The target is the Ragulator complex protein LAMTOR2 homolog from Caenorhabditis elegans.

Target sequence: MLKQKALVDVLGQVNTSGVDGSWLFNKEGLLLAYVGSEQKAVASNVSSALIASVWAALERRANDLKETILVLENGVIGCTLVARTMLLAVKADKSADLGMVRAKLHTLAAYLEQPILSISHDLG

Starting nanobody, numbered sequentially along the chain: EVQLVESGGGLVQPGRSLTLSCAASGFTISNYAMGWYRQAPGKQRELVAAIDRYRSYYADSVKGRFTISRDNAKNSIYLQMNSLRPEDTALYYCALSKNILDVMTGEGDIYWGQGTQVTVSS

Predicted structure:
Amino acid sequence: MLKQKALVDVLGQVNTSGVDGSWLFNKEGLLLAYVGSEQKAVASNVSSALIASVWAALERRANDLKETILVLENGVIGCTLVARTMLLAVKADKSADLGMVRAKLHTLAAYLEQPILSISHDLG
Amino acid sequence: EVQLVESGGGLVQPGRSLTLSCAASGFTISNYAMGWYRQAPGKQRELVAAIDRYRSYYADSVKGRFTISRDNAKNSIYLQMNSLRPEDTALYYCALSKNILDVMTGEGDIYWGQGTQVTVSS
């Protein structure tokens, strides 16, 4: 069972070195958890619903989409699948190293893989 | 100062078991992430297992055979290694960080132990 406190803690731990927001949500954009500056998320007009709609559009064109990077005017969003059912996203400012953003994203996805798999079919 | 001391390494035959321990001193481990890395001669250091206060993570090559555990009263973590194979031969290191993702990547502010040798051979 994935406990909410554990999820919030590890999402918070990814928010270092220029990463300032992290989301876990289903493919429809229904948010399970967010950690970060709500003010910065609102200022960038970024939400789990927006990211999910972009993912859905890209997934229609790609076979087996696993990751995407959204380049914004003032930052980047990295997004990847976890356990084929959930989307994990991180937001970093413009100065962040893209390789580091991708490494944080992939490591967090690896940490969450088994806990997410144990959530049977509540994928929303 | 923070120190990590590994012990329990040795020479064992294939198929046997061995338990490694890593004792921490200079602070209390209860809110830290810790893990085991290994490095075979001529190879890069690789993550074996990691643990924080919520759960544990294992490399695919050891899943089902190795178990990481934590004992806060002894300020130590352990690695139970079962069904040992020659490819498990390596110098095993203890790692500690405030951040589980740093432990899992081997990057960032990490305290490393000196290592304990495990040799699996006939």
């Amino acid at each position: 069972m994935l406990k909410q406190k554990a999820l919030v803690d590890v999402l918070g731990q990814v928010n270092t070195s220029g990463v300032d927001g992290s989301w876990l949500f289903n493919k429809e954009g229904l948010l399970l958890a967010y950690v970060g500056s709500e003010q910065k998320a609102v200022a960038s007009n970024v939400s789990s619903a927006l990211i999910a709609s972009v993912w859905a559009a890209l997934e229609r064109r790609a076979n087996d989409l696993k990751e995407t990077i959204l380049v914004l005017e003032n930052g980047v969003i990295g997004c990847t699948l976890v356990a084929r059912t959930m989307l994990l996203a991180v937001k970093a400012d413009k100065s962040a190293d893209l390789g580091m953003v991708r490494a944080k994203l992939h490591t967090l996805a690896a940490y969450l893989e088994q806990p997410i798999l144990s959530i049977s079919h509540d994928l929303g | 100062e923070v120190q990590l001391v590994e012990s329990g390494g040795g020479l064992v035959q294939p198929g046997r078991s061995l338990t490694l321990s890593c004792a921490a001193s200079g602070f209390t481990i209860s809110n830290y992430a810790m893990g085991w890395y290994r490095q075979a001669p001529g190879k890069q250091r690789e993550l074996v297992a990691a643990i924080d206060r919520y759960r544990s993570y294992y490399a695919d090559s050891v899943k089902g055979r190795f178990t990481i555990s934590r004992d806060n009263a002894k300020n130590s973590i352990y690695l139970q290694m079962n069904s040992l194979r020659p490819e498990d031969t390596a110098l095993y290191y203890c790692a500690l960080s405030k951040n589980i993702l740093d432990v899992m990547t081997g990057e960032g502010d990490i305290y490393w132990g000196q290592g304990t040798q495990v040799t699996v051979s006939s």

All structures and outcomes here are computed predictions, untested by experiment.

What happens when the binder takes Y54K in CDR2 and L101F in CDR3?

Prediction: The pair is expected to hurt greatly, so the starting design remains the baseline. There, Tyr54 hydrogen-bonds to target Asp9 and touches Ala6, while binder Leu101 rests against target Val14, Thr107 and Leu108. The variant cannot be placed reliably, and neither mutation can be singled out.

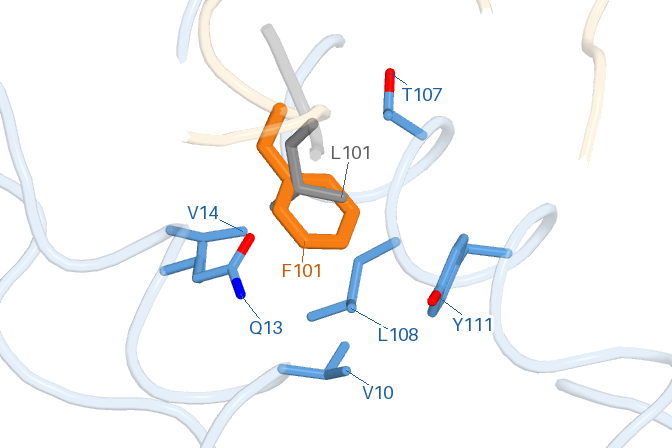
L101F with target Val14, Thr107 and Leu108, showing the old side chain in gray, the new in orange and the target in blue. Here and below, any dashes link polar atoms that lie close in one sampled model; the text follows the consensus of the predictions, so the two can differ.

How does L101I fare alone?

Prediction: It is expected to make little difference, and the baseline stands. Isoleucine keeps leucine's partners and adds target Val10, Gln13 and Lys104, while contacts elsewhere come and go. Either aliphatic side chain seems to suit this largely nonpolar patch between helices.

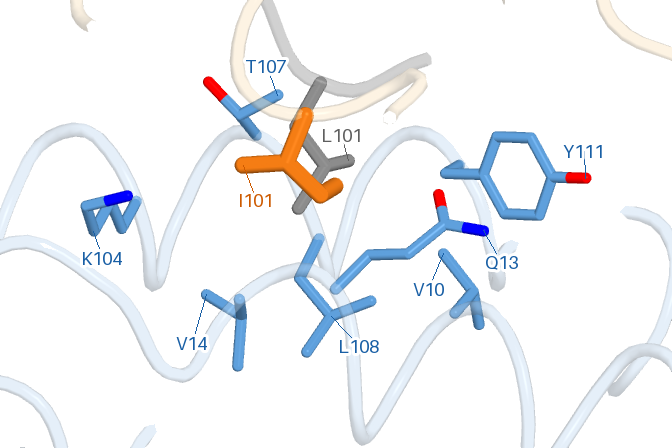
L101I among target Val10, Gln13, Val14, Lys104 and Leu108.

What about R55M in CDR2 with N99M in CDR3?

Prediction: The variant is expected to be about neutral and is not kept. Met55 still lies against target Tyr111 and Pro115, and binder Met99 touches target Gln13, but both positions lose hydrogen bonds to the target backbone. Those bonds may be dispensable, or offset by new contacts from binder Leu101.

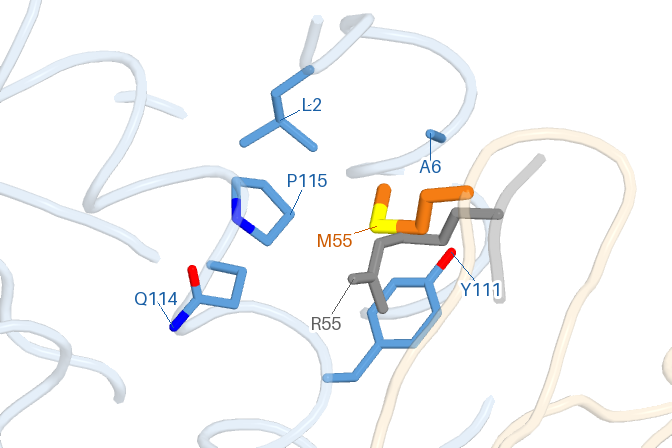
R55M beside target Tyr111, Gln114 and Pro115.

What follows from Y54F in CDR2 and I100D in CDR3?

Prediction: These mutations are expected to hurt badly and are dropped. No dependable pose emerges. Phenylalanine lacks the hydroxyl that presumably bonds to target Asp9, and aspartate puts a charge where binder Ile100 meets the ring of target Tyr111. Either could be responsible.

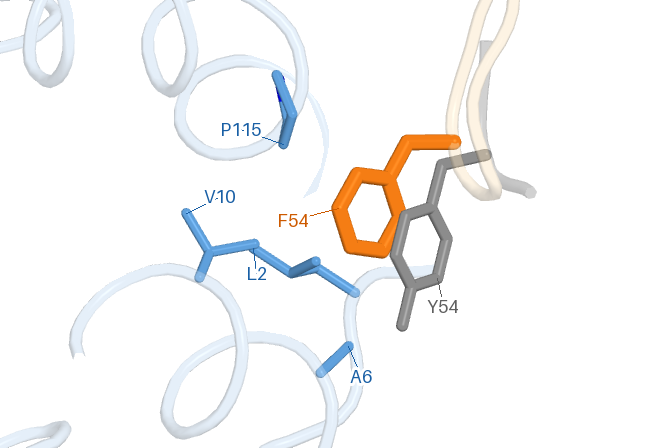
Y54F near target Leu2, Ala6, Val10 and Pro115, with the old binder laid onto the new pose.

What does T105L do in CDR3?

Prediction: It is expected to help greatly, and this variant becomes the baseline. Threonine touches only target Thr107, whereas leucine also reaches Ala103 and Lys104. In this background, the gain plausibly comes from a longer nonpolar side chain covering more of the helix.

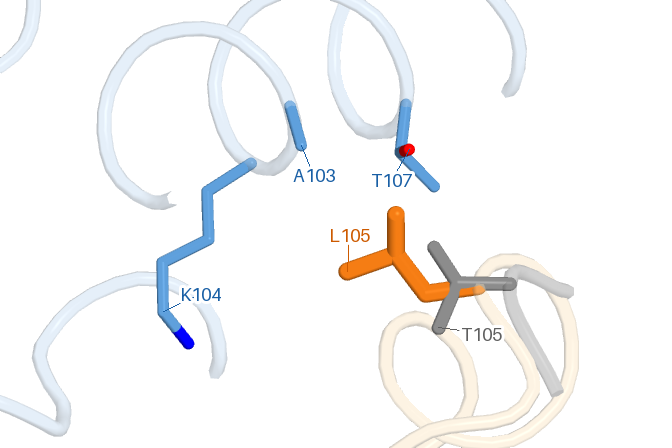
T105L against target Ala103, Lys104 and Thr107.

How does CDR3 respond to N99Y with L105F?

Prediction: Together they are expected to hurt severely, leaving the baseline unchanged. They replace Asn99, which bonds to the backbone of target Gln13, and the newly added leucine. Aromatic rings may be too bulky at one site or both, but there is no trustworthy pose to confirm it.

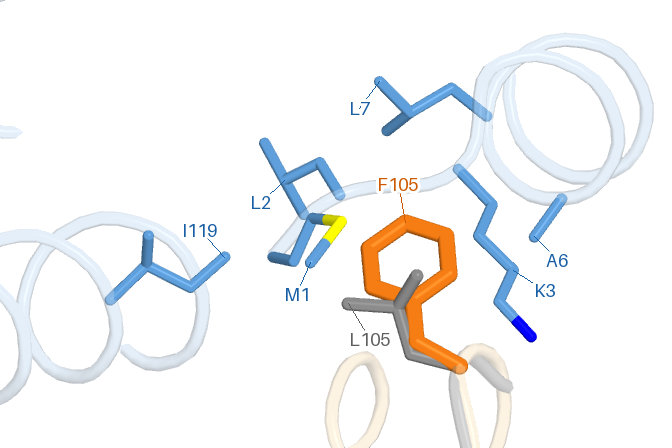
L105F near target Leu2, Leu7 and Ile119, with the old binder overlaid on the new pose.

What comes of R53N and Y54I, neighbors in CDR2?

Prediction: This variant is expected to hurt a great deal and is set aside. Binder Arg53 forms a salt bridge with target Asp9, despite the like charge of Lys5 nearby. Binder Asn53 makes no lasting contact, and Ile54 only grazes target Ala6 and Tyr111. Losing both polar links to Asp9 is a likely cause.

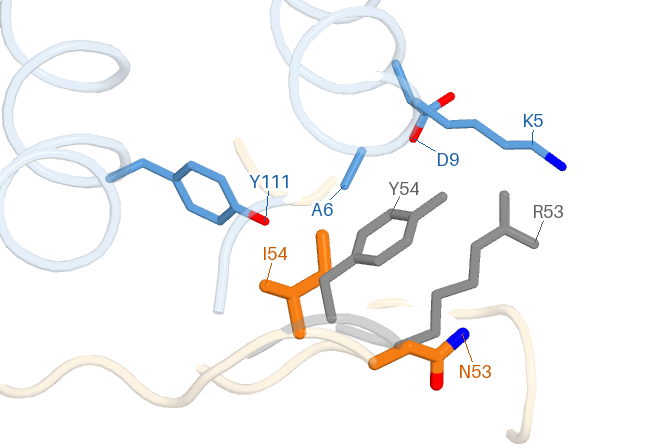
Y54I and R53N with target Lys5, Ala6, Asp9 and Tyr111.

What is the effect of L101T in CDR3?

Prediction: It is expected to hurt sharply, so leucine stays. Of target Val10, Val14, Thr107 and Leu108, threonine retains only Val14, and binder Tyr54 also loses its contacts. A short, polar side chain probably cannot span the two helices, which may unsettle CDR2 as well.

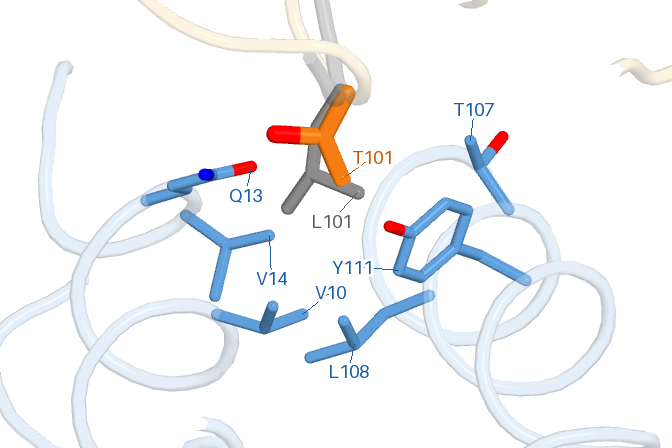
L101T with target Val10, Val14, Thr107 and Leu108.

How do R55V in CDR2 and M104I in CDR3 fare together?

Prediction: They are expected to hurt heavily and are discarded. In the baseline, Arg55 lies along target Tyr111 and Pro115, and binder Met104 along target Thr107 and Tyr111. Shorter, beta-branched replacements might fit poorly around that tyrosine, though the variant's placement is too uncertain to tell.

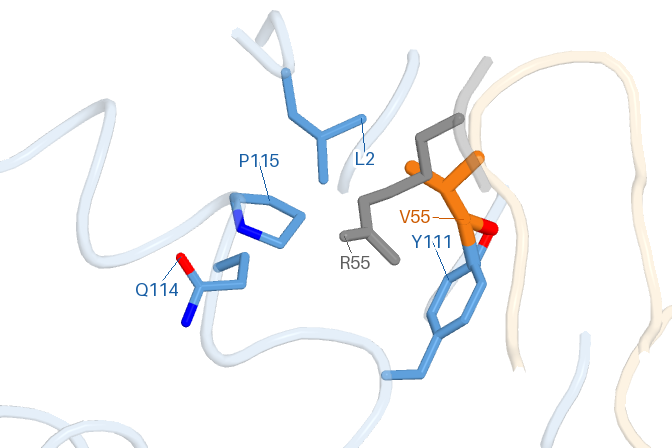
R55V near target Tyr111, Gln114 and Pro115.

What if Y57W in CDR2 accompanies L105S in CDR3?

Prediction: Little change is expected, and the baseline holds. Ser105 touches only target Thr107, while binder Trp57 trades packing against target Ala110 for a hydrogen bond to its backbone. That bond might compensate for the missing leucine, but the two effects cannot be separated.

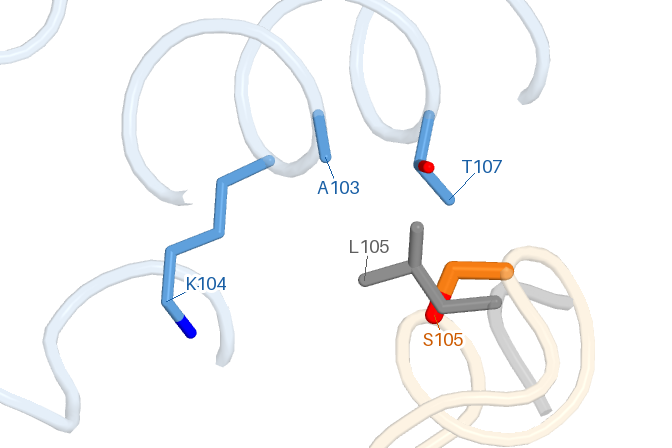
L105S beside target Ala103, Lys104 and Thr107.

What results from Y54K in CDR2 with N99A in CDR3?

Prediction: The combination is expected to hurt greatly and is not adopted. Lys54 finds no steady partner, even though target Asp9 carries the opposite charge. Binder Ala99 still touches target Gln13 but loses the hydrogen bond. Since the earlier Met99 variant tolerates that loss, suspicion falls more on Y54K.

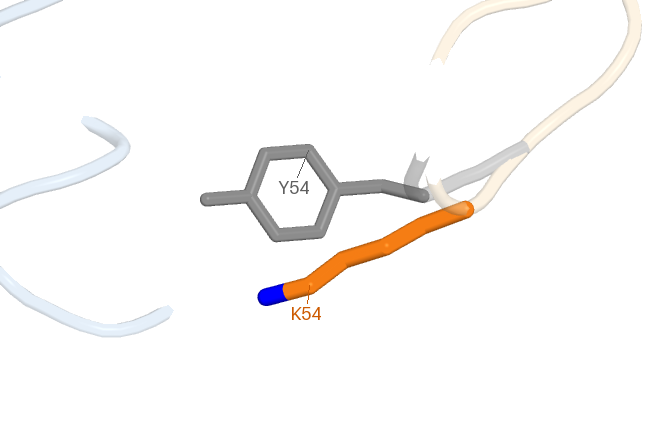
Y54K with the old binder laid onto the new pose and no target residue close enough to draw.

How does R55Q in CDR2 combine with L101I in CDR3?

Prediction: The pair is expected to help, and both mutations enter the baseline. Gln55 preserves the packing against target Tyr111 and Pro115 and adds a hydrogen bond to the Tyr111 backbone, a natural role for an amide. Binder Ile101 adds target Gln13 to leucine's partners. L101I alone is neutral in the starting design, which hints at a role for glutamine without isolating it.

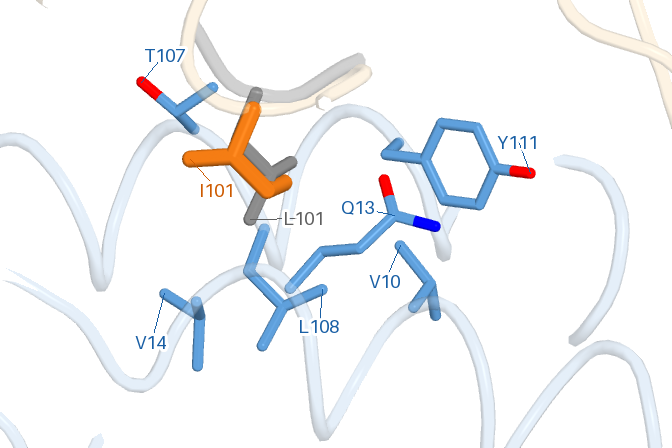
L101I among target Val10, Gln13, Val14, Thr107 and Leu108.

What do N31D in CDR1 and K98D in CDR3 do?

Prediction: They are expected to help slightly, and both are carried forward. Before and after, binder position 31 has no stable contact and position 98 only brushes target Gln13. The binder becomes more negative, but the contacts do not explain the gain.

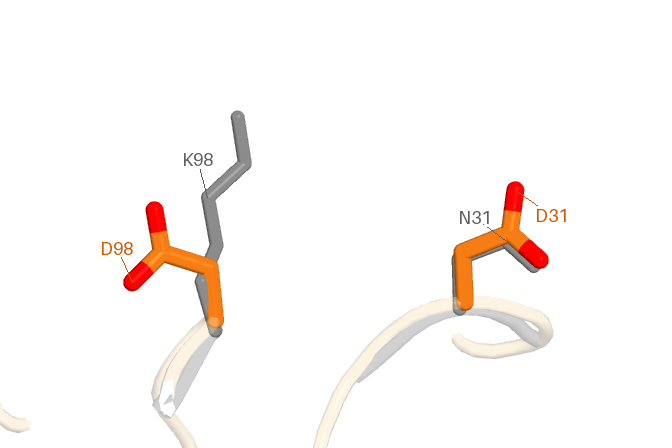
K98D and N31D, with no target residue near enough to show.

What happens with D102P in CDR3?

Prediction: Proline is expected to hurt severely, so aspartate remains. Asp102 merely skims target Thr16 and Lys104, and proline skims Gln13. However, binder Arg53 and Tyr54 lose their polar links to target Asp9. Proline's rigid backbone may reshape the loop and shift the binder, although the lost charge could also matter.

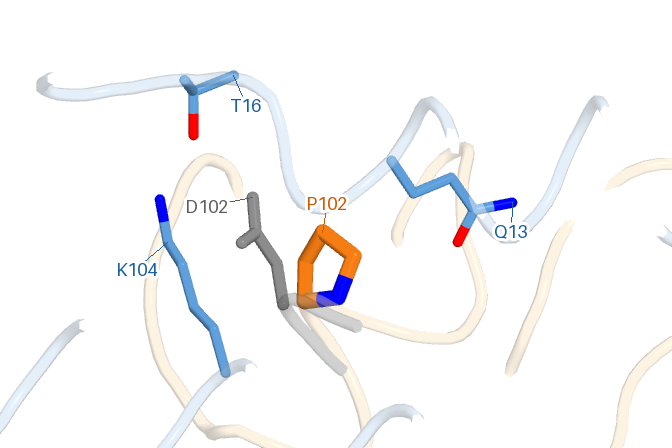
D102P with target Gln13, Thr16 and Lys104.

How does CDR2 respond to Y54L with Q55Y?

Prediction: This variant is expected to hurt and is left behind. Leu54 keeps target Ala6 but loses Asp9, and the salt bridge from binder Arg53 goes too. Binder Tyr55 touches target Tyr111 and Pro115 without the backbone hydrogen bond. The remaining packing apparently cannot make up for these polar contacts.

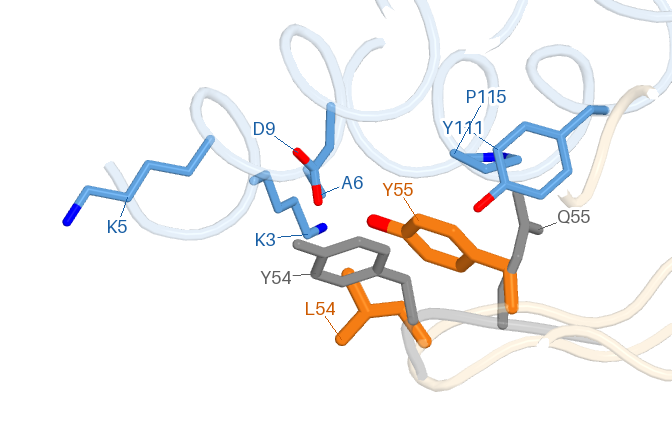
Q55Y and Y54L with target Ala6, Asp9, Tyr111 and Pro115.

What is the effect of V103I in CDR3?

Prediction: It is expected to neither help nor hurt, and valine stays. Neither side chain steadily touches the target. Binder Arg53 loses both its salt bridge to target Asp9 and its closeness to Lys5, changes that may cancel.

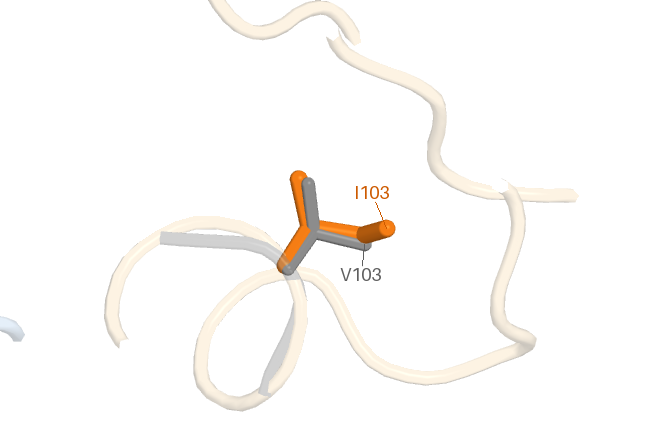
V103I, with no target residue close enough to draw.

What about S56P in CDR2 with L105T in CDR3?

Prediction: The outcome is expected to be much the same, and neither mutation is kept. Binder position 56 has no steady contact either way, while Thr105 retains target Thr107 but gives up Ala103 and Lys104. Given the large earlier gain from T105L, the contacts do not explain why reversing it costs so little here.

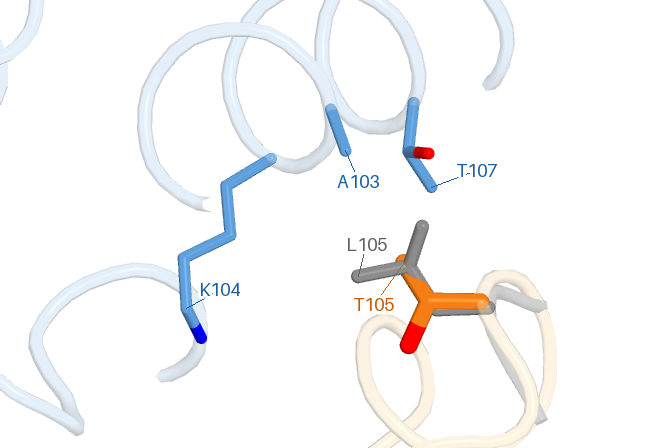
L105T beside target Ala103, Lys104 and Thr107.

The best design overall carries N31D, R55Q, K98D, L101I and T105L. It is predicted to be far better than the start, with a confidently modelled interface.

Final sequence: EVQLVESGGGLVQPGRSLTLSCAASGFTISDYAMGWYRQAPGKQRELVAAIDRYQSYYADSVKGRFTISRDNAKNSIYLQMNSLRPEDTALYYCALSDNIIDVMLGEGDIYWGQGTQVTVSS

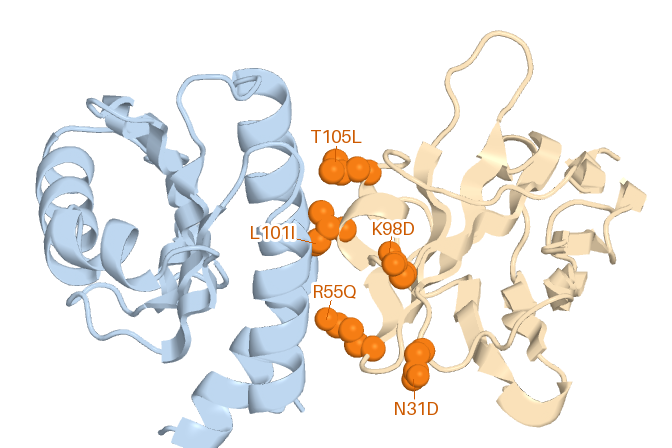
The whole final complex, with the target pale blue, the binder pale orange and side chains that differ from the start as orange spheres.

Against this target, the predictions favor a CDR3 that lays nonpolar side chains across the helices. Binder position 101 suits leucine or isoleucine, reaching target Val10, Val14, Thr107 and Leu108. Leucine at binder position 105 extends the packing to target Ala103 and Lys104, though its advantage seems to depend on the surrounding sequence. Binder Ile100 and Met104 join Asp52 and Gln55 of CDR2 around target Tyr111, while binder Asn99 and the Ile100 backbone hydrogen-bond to target Gln13.

In CDR2, the predictions favor polar links to target Asp9, from binder Arg53 and especially Tyr54. Every variant replacing that tyrosine fares worse, although each carries a second mutation. Binder position 55 accepts long, flexible side chains, with glutamine in the best design.

The clearest things to avoid in the binder are threonine at 101 and proline at 102. Paired mutations also suggest caution with aspartate at 100, aromatic rings at 99, 101 or 105, and beta-branched residues at 55 or 104.